Mutational analysis of a nanobody against the CPZ-55 prophage protein

The target is the CPZ-55 prophage protein of Enterobacteriaceae, or possibly one domain of it, and the binder is a nanobody (VHH).

Target sequence: MFGNYISTSPEKIIMLALRIMQGIAKTLAEHVLDLKHSPLSKQAMKRQTLRLWAEYSLGTINKIIDMKSGPSNQSAEEMEFIRRLILIRRDIHSQLHSVGIDINDGTGD

Starting nanobody: QVQLVESGGGLVQAGGSLRLSCAASGFTVIKYKMYWYRQAPGKEREWVAAIRAGSDRTEYADSVKGRFTISRDNAKNTVYLQMNSLKPEDTAVYYCYVIKDDMYWGQGTQVTVSA

Predicted complex (target, then binder):
Amino acid sequence: MFGNYISTSPEKIIMLALRIMQGIAKTLAEHVLDLKHSPLSKQAMKRQTLRLWAEYSLGTINKIIDMKSGPSNQSAEEMEFIRRLILIRRDIHSQLHSVGIDINDGTGD
Amino acid sequence: QVQLVESGGGLVQAGGSLRLSCAASGFTVIKYKMYWYRQAPGKEREWVAAIRAGSDRTEYADSVKGRFTISRDNAKNTVYLQMNSLKPEDTAVYYCYVIKDDMYWGQGTQVTVSA
Repeated sequence: MFGNYISTSPEKIIMLALRIMQGIAKTLAEHVLDLKHSPLSKQAMKRQTLRLWAEYSLGTINKIIDMKSGPSNQSAEEMEFIRRLILIRRDIHSQLHSVGIDINDGTGD
Repeated sequence: QVQLVESGGGLVQAGGSLRLSCAASGFTVIKYKMYWYRQAPGKEREWVAAIRAGSDRTEYADSVKGRFTISRDNAKNTVYLQMNSLKPEDTAVYYCYVIKDDMYWGQGTQVTVSA
């Protein structure tokens, strides 16, 4: 016996968005690994491609964090979402640092 | 190592003014969006104002527009909230807030507006 449930819970929306952002971070990690195992002759182009992709990925994450921290109250669900995005961002920066890429997106020293 | 310390709260008469300060250490305030939030007794913490990283662009909650002004002094690494035309409903603990490598809150400063 199953009732009709036609609304999507905030937790499901949060988990979908996080899955997408985690997928982006995983793809970046795969590119970092590929760069590490590439012949020196190919590394310059791969570094440029990785930098551009990372800039877009971090830019997207930072825009979402900014939107969720901005003009609205922060619910417990929104704070947890922001925290998990911060962790993903931290992982991306760590991966880039492992290949000598630093992106100034205002999160670090 | 990140620390936010609010000050300047107190008791003030309705119609009066206060200036809150948020002294920051462990990061450079111009590099990050900085926020003021407040929490009245029995209520959820609510956003009040924000100032964007790298610019003087500001945003305000509808309830405080035209009365409150957020600003920063980069030389002092400090963010301010100028509160004018205070009302009893502005009574709350006011918090400074930043998102960096984590979410950081100050300890808060009490503002009490008497009728």

The site comprises helical target residues (Ile65, Asp66, Met79, Ile82, Arg83, Ile86, Arg89 and Arg90) and the loops Ser69–Gln74 and Gly106–Asp109. Numbering runs sequentially along each chain and follows no antibody scheme. Every structure and effect reported here comes from computer prediction, not measurement. Each mutant is built on and compared with the incumbent, the best design so far. The first incumbent is the starting nanobody, which the model cannot place reliably on the target.

Mutant 1. With Y32A included, the binder is predicted to track the incumbent closely. Trimming this CDR1 tyrosine to alanine leaves the binding mode undefined, so there are no contacts to compare. The starting design stays.

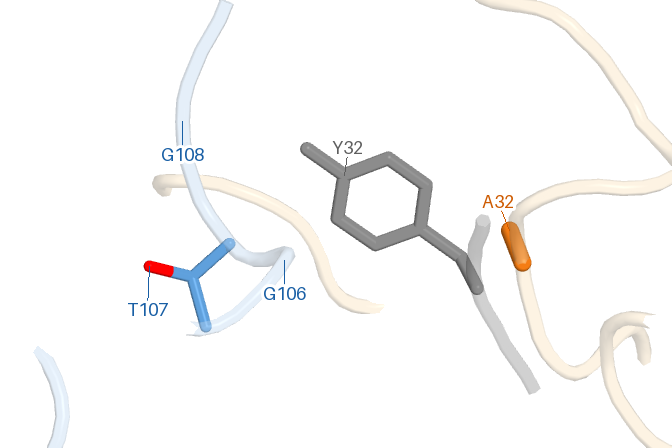
Y32A is shown near target Gly106, Thr107 and Gly108, with the old side chain gray, the new one orange and target residues blue. Only one of the repeated predictions is pictured each time, with dashes for its possible hydrogen bonds; the discussion ignores those that don't recur across predictions.

Mutant 2. In predicted binding, the Y35D/Y97R variant is essentially unchanged. Charged side chains replace tyrosines in CDR1 and CDR3, but the nanobody still finds no settled position. Neither mutation is kept.

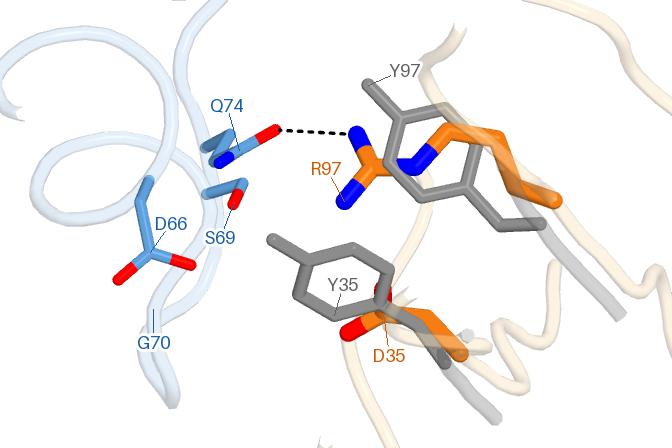
Y35D and Y97R are shown with target Asp66, Ser69, Gly70 and Gln74.

Mutant 3. Adding R52Y/M103I should make binding tighter. A defined complex now emerges, in which Ile103 of CDR3 rests against target Met79, Ile82 and Arg83, while Tyr52 of CDR2 only grazes target Asp66. A branched hydrophobic residue plausibly suits this largely nonpolar helical surface, although the contributions of the mutations cannot be separated. Both are carried forward.

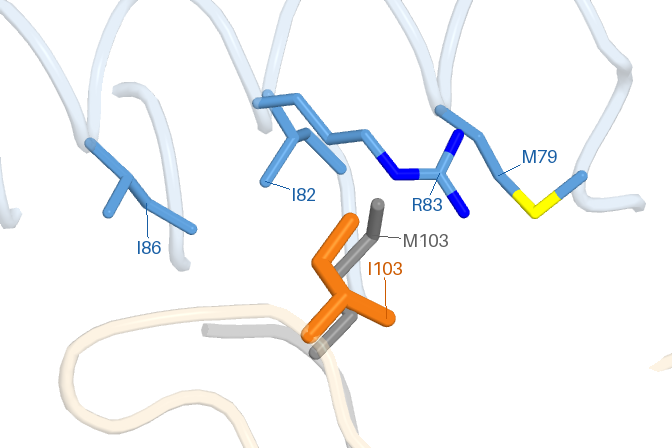
M103I is shown with target Met79, Ile82, Arg83 and Ile86.

Mutant 4. With I99V/K100Y in CDR3, the binder is expected to outbind the incumbent. Val99 retains the contacts of isoleucine with target Ile65 and Ile86 and adds Ile82. Tyr100 keeps the backbone hydrogen bond that lysine made to target Arg89 and also lies against Asp109. In CDR1, the Thr28 backbone gains a hydrogen bond to target Asp109, and Tyr32 touches Gly106 and bonds to its backbone. Fuller engagement of this terminal loop may underlie the gain, and the pair is retained.

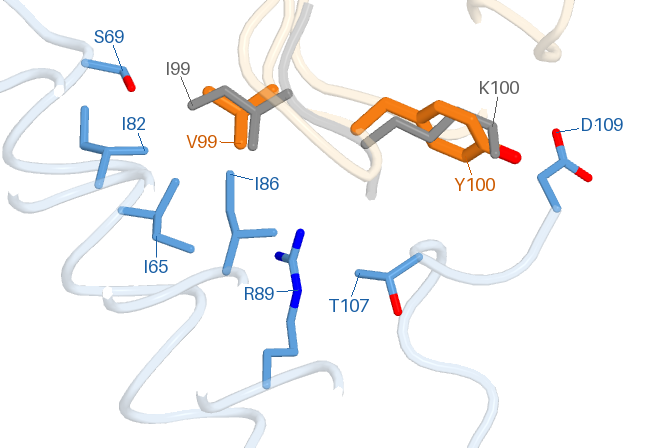
I99V and K100Y are shown with target Ile65, Ile82, Ile86, Arg89 and Asp109.

Mutant 5. The computed binding of the D101G variant is severely impaired. Asp101 of CDR3 merely brushes target Ile86 and Arg89, yet with glycine the model no longer places the binder reliably. Such light contacts do not explain the loss, which may instead reflect the extra flexibility glycine gives the loop. Asp101 stays.

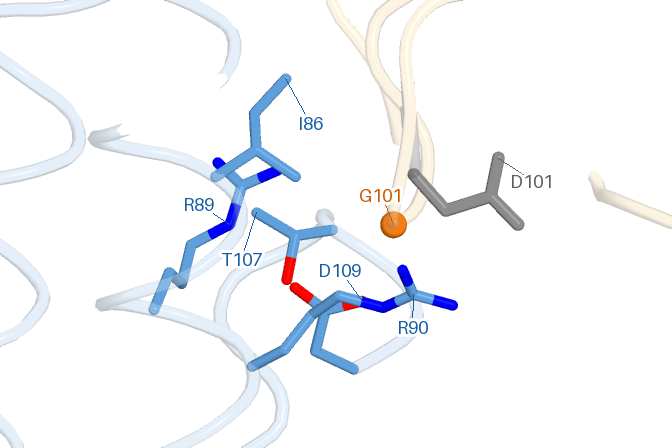
D101G is shown with target Ile86, Arg89, Arg90, Thr107 and Asp109.

Mutant 6. Introducing Y35L should strengthen binding. In CDR1, Tyr35 lay against target Ser69, whereas Leu35 meets Gly70. Binder Lys33 gains hydrogen bonds to the backbone of target Asp66 and Gly70, and framework Tyr37 shifts its bonding from the backbone of Ser69 and Gly70 to that of Ser72. Binder Tyr32 loses contact with target Thr107. The smaller leucine seems to let the Ser69–Gln74 loop seat differently, and this mutant becomes the incumbent.

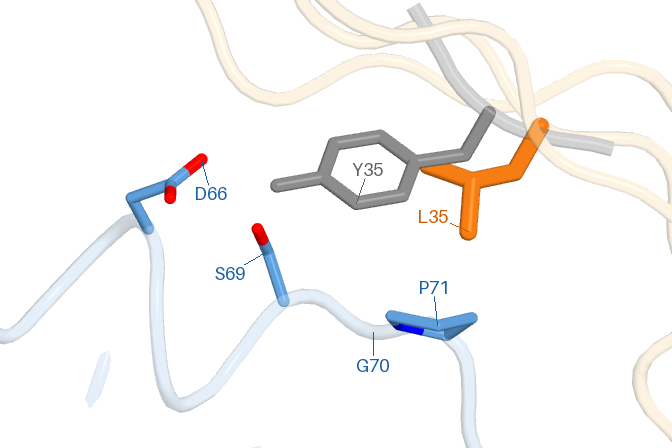
Y35L is shown with target Asp66, Ser69, Gly70 and Pro71.

Mutant 7. A binder carrying V99T/Y100N is predicted to underperform the incumbent. Thr99 still touches target Ile65 and now hydrogen-bonds to Ser69, but gives up Ile82. Asn100 preserves the backbone bond to target Arg89 while losing the tyrosine's packing and hydrogen bond at Thr107. Binder Tyr37 and Tyr97 also stop packing against target Gln74. The new polar contact apparently does not repay the lost packing, and the pair is discarded.

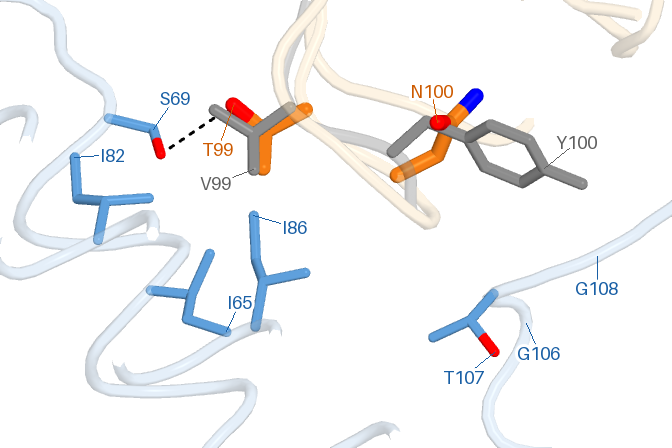
V99T and Y100N are shown with target Ile65, Ser69, Ile82, Ile86 and Thr107.

Mutant 8. In the model, the Y32S/D101P variant binds far more weakly. In the incumbent, Tyr32 hydrogen-bonds to the backbone of target Gly106, and the Asp101 backbone bonds to target Arg90. The mutant has no dependable placement. Serine may be too short to reach Gly106 and proline may distort CDR3, but neither effect is isolated, and the incumbent stands.

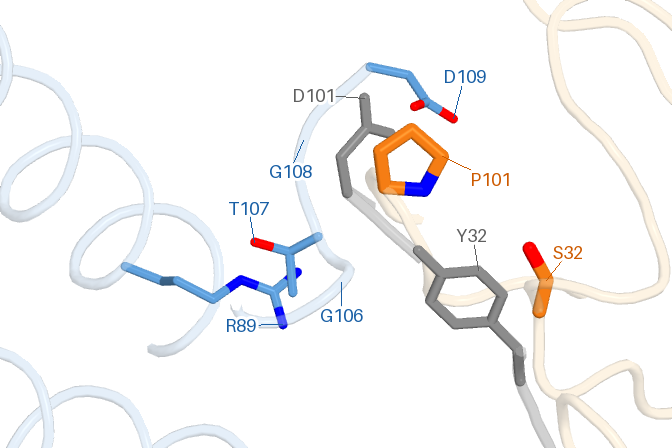
Y32S and D101P are shown with target Arg89 and the Gly106–Asp109 loop.

Mutant 9. Adding T28P/Y32W/V99E/Y100K should weaken binding sharply. The original residues engage target Asp109 (from Thr28), Gly106 (from Tyr32), Ile65, Ser69 and Ile82 (from Val99), and Arg89 and Thr107 (from Tyr100). No well-defined complex remains. Placing glutamate among isoleucines is a plausible cause, since burying a charge is costly, though any of the mutations could contribute. All are dropped.

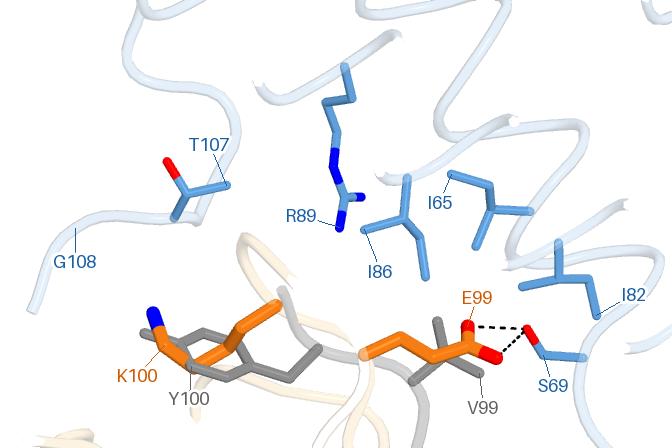
V99E and Y100K are shown with target Ile65, Ser69, Ile82, Arg89 and Thr107.

Mutant 10. With Y32Q/G54N/E59F/D101S in place, the binder is predicted to surpass the incumbent. Gln32 preserves the hydrogen bond to the backbone of target Gly106, and Asn54 of CDR2 makes no lasting contact. Phe59, also in CDR2, packs against target Pro71, which glutamate hardly reached; aromatic rings commonly pair well with proline. Ser101 keeps the backbone bond to target Arg90 and adds a backbone-to-backbone bond with Thr107.

Binder Lys33 also gains a hydrogen bond to target Ser69, while the Thr28 bond to Asp109 and the packing of Tyr97 on Gln74 and of Val99 on Ile82 are lost. The gain belongs to the set as a whole, which is carried forward.

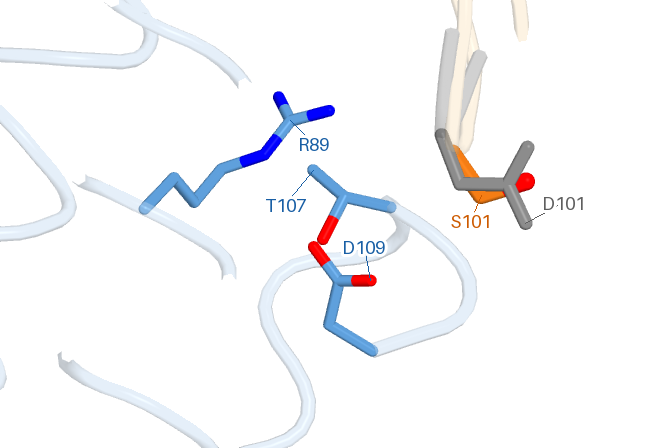
D101S is shown with target Arg89, Thr107 and Asp109.

Mutant 11. Predicted binding of the S101G variant is greatly reduced. Gly101 maintains the backbone bonds to target Arg90 and Thr107, but binder Val99 loses Ile65 and Ser69, and Tyr37 no longer packs against Gln74. Glycine has now been costly in place of both aspartate and serine, suggesting that a side chain here helps hold CDR3 in shape. Ser101 is kept.

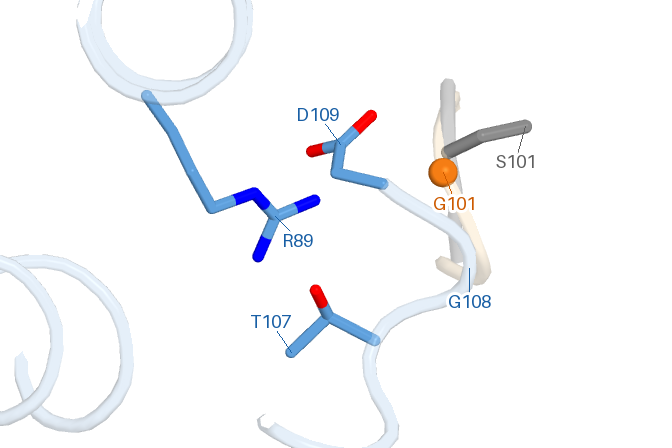
S101G is shown with target Arg89, Thr107, Gly108 and Asp109.

Mutant 12. Introducing K33N/Y97F should make binding much weaker. Lys33 forms a salt bridge with target Asp66 and hydrogen-bonds to Ser69 and to the backbone of Asp66 and Gly70, while Tyr97 bonds to target Gln74. The mutant cannot be placed with confidence. Asparagine lacks the charge and reach of lysine, and phenylalanine lacks the hydroxyl of tyrosine, but this mutant alone cannot apportion the loss. The incumbent is unchanged.

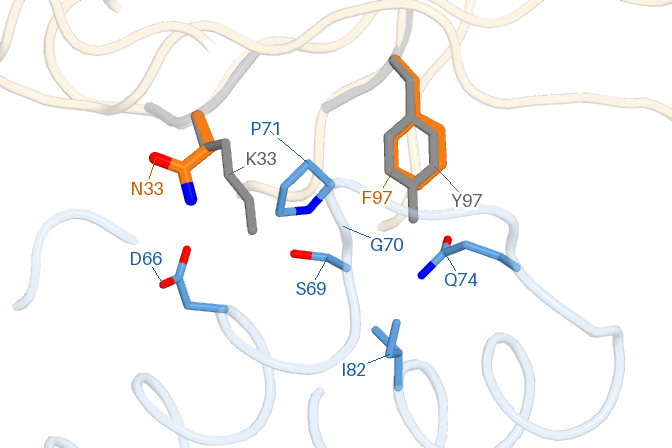
K33N and Y97F are laid onto the earlier design's pose, with target Asp66, Ser69, Gly70 and Gln74.

Mutant 13. With Y52F included, the binder is expected to roughly match the incumbent. Either ring packs against target Pro71, so the hydroxyl appears dispensable. Tyr52 remains.

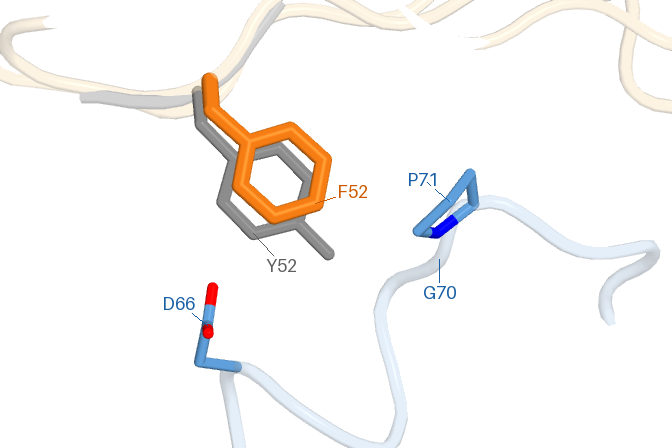
Y52F is shown with target Asp66, Gly70 and Pro71.

Mutant 14. Binding of the L35V/Y52L/Y97Q/Y100F variant is computed to be heavily impaired. Val35 loses target Gly70 and only skims Ser69, and Leu52 has no steady contact where tyrosine met Pro71. Gln97 retains the hydrogen bond to target Gln74, while Phe100 keeps Arg89 and Thr107 but loses Gly108. Binder Val99 also leaves target Ile65. New hydrogen bonds from binder Tyr37 to target Gln74 and the Ser69 backbone seem insufficient to offset this widespread loss of packing, and the set is rejected.

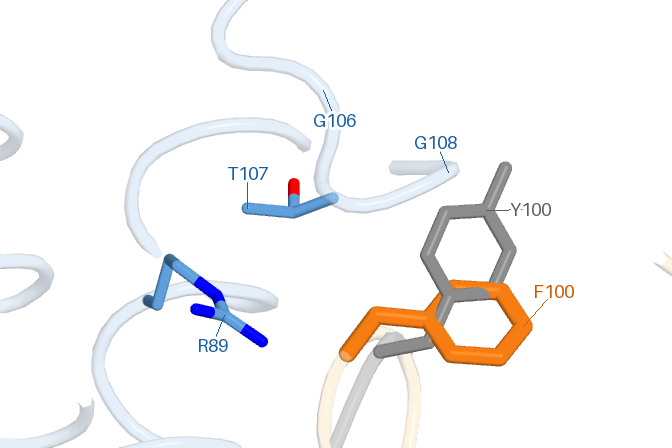
Y100F is shown with target Arg89, Gly106, Thr107 and Gly108.

Mutant 15. Adding Q32Y, which restores the starting residue, should weaken binding. Both side chains hydrogen-bond to the backbone of target Gly106. With tyrosine, binder Val99 regains target Ile82, but Ser101 loses its backbone pairing with Thr107. The slimmer glutamine may leave more room for that pairing, and it is retained.

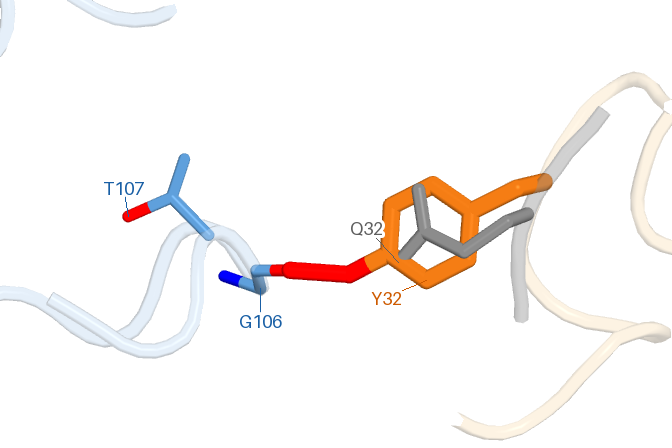
Q32Y is shown with target Gly106 and Thr107.

Mutant 16. A binder carrying Y97S is predicted to perform about as well as the incumbent. Ser97 has no persistent contact, and binder Tyr37 takes over the hydrogen bond to target Gln74. Binder Trp47 and Ala50 gain packing on target Asn73 and Pro71, respectively. Meanwhile Leu35 loses Gly70, and Tyr37 loses its Ser72 bond and its packing on Gln74. These changes appear to cancel, and Tyr97 stays.

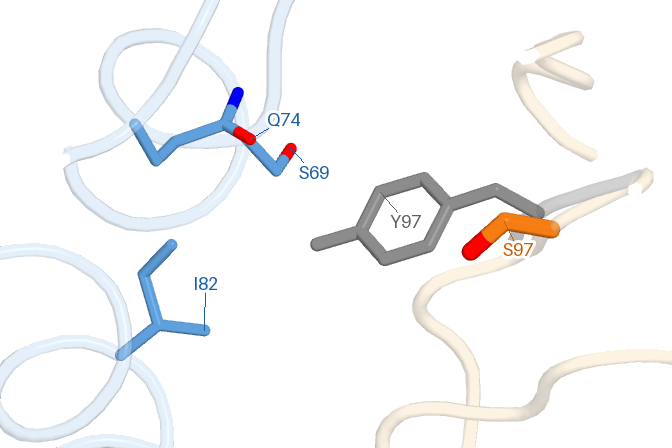
Y97S is shown with target Ser69, Gln74 and Ile82.

Mutant 17. The Y97F variant shows improved binding in the model. Phe97 trades the hydrogen bond to target Gln74 for packing against Met79, a contact that binder Trp105 gives up, and Tyr37 again bonds to Gln74. Since serine brought no gain, the benefit probably comes from the nonpolar ring beside methionine and not simply from removing tyrosine. The result also points to K33N as the likely liability in mutant 12. Y97F is adopted.

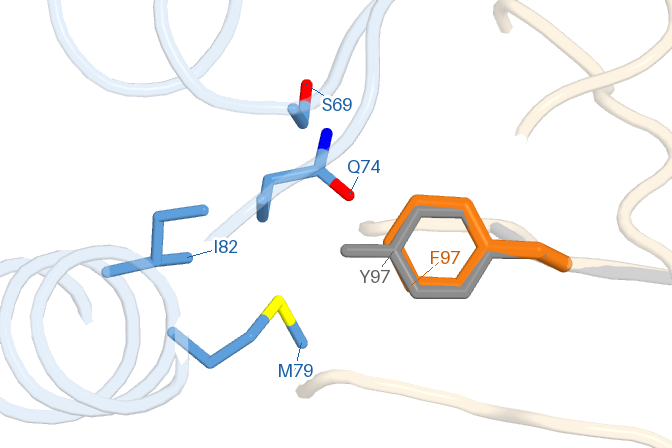
Y97F is shown with target Ser69, Gln74, Met79 and Ile82.

Mutant 18. Introducing F59Y/V99Y/Y100R/I103L should make binding far weaker. In the incumbent, Phe59 meets target Pro71, Val99 meets Ile65 and Ile86, Tyr100 engages Arg89, Thr107 and Gly108, and Ile103 covers Met79, Ile82, Arg83 and Ile86. The mutant has no reliable binding mode. Tyrosine may overfill the space at 99, and arginine at 100 may be repelled by target Arg89, but neither is tested alone. None of the mutations is kept.

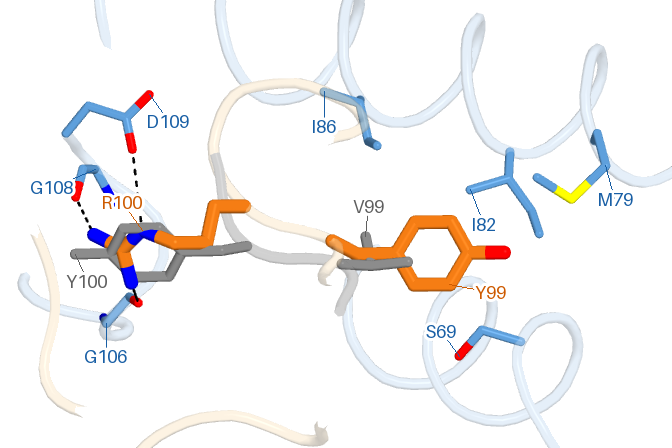
V99Y and Y100R are shown with target Ser69, Ile82, Ile86, Gly108 and Asp109.

The best design overall is mutant 17, which differs from the start by Y32Q/Y35L/R52Y/G54N/E59F/Y97F/I99V/K100Y/D101S/M103I. It is predicted to bind far better than the starting nanobody, through a confidently modelled interface.

Final nanobody: QVQLVESGGGLVQAGGSLRLSCAASGFTVIKQKMLWYRQAPGKEREWVAAIYANSDRTFYADSVKGRFTISRDNAKNTVYLQMNSLKPEDTAVYYCFVVYSDIYWGQGTQVTVSA

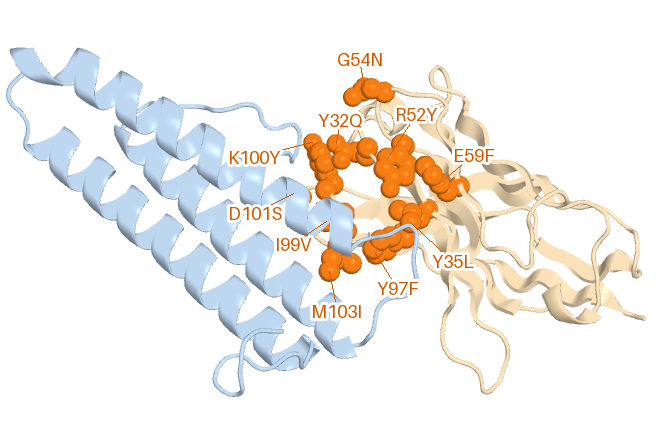
The final complex shows the target in pale blue and the binder in pale orange, with side chains that differ from the start as orange spheres.

Against the target's helices, the predictions favor hydrophobic CDR3 side chains: Phe97 on Met79, a compact Val99 on Ile65 and Ile86, and Ile103 across Met79, Ile82, Arg83 and Ile86. Beside these, binder Asp102 forms a salt bridge with target Arg90, and the backbones of Tyr100 and Ser101 bond to Arg89 and Arg90. At the terminal loop, the favored arrangement has Tyr100 lying on target Thr107 and Gly108, Ser101 pairing with the Thr107 backbone, and Gln32 bonding to the Gly106 backbone.

Around target Asp66 and the Ser69–Gln74 loop, the predictions favor a long, positively charged Lys33, leucine over tyrosine at 35, and aromatic rings at 52 and 59 against Pro71. Framework residues complete this surface, with Trp47 along target Pro71–Asn73 and Tyr37 bonding to Ser72 and Gln74.

The clearest thing to avoid is glycine at binder position 101, followed by a return to tyrosine at 32 in the later design. On evidence from combined mutations only, the predictions also disfavor shortening Lys33, proline at 101, polar, charged or bulky residues at 99, and giving up Tyr100.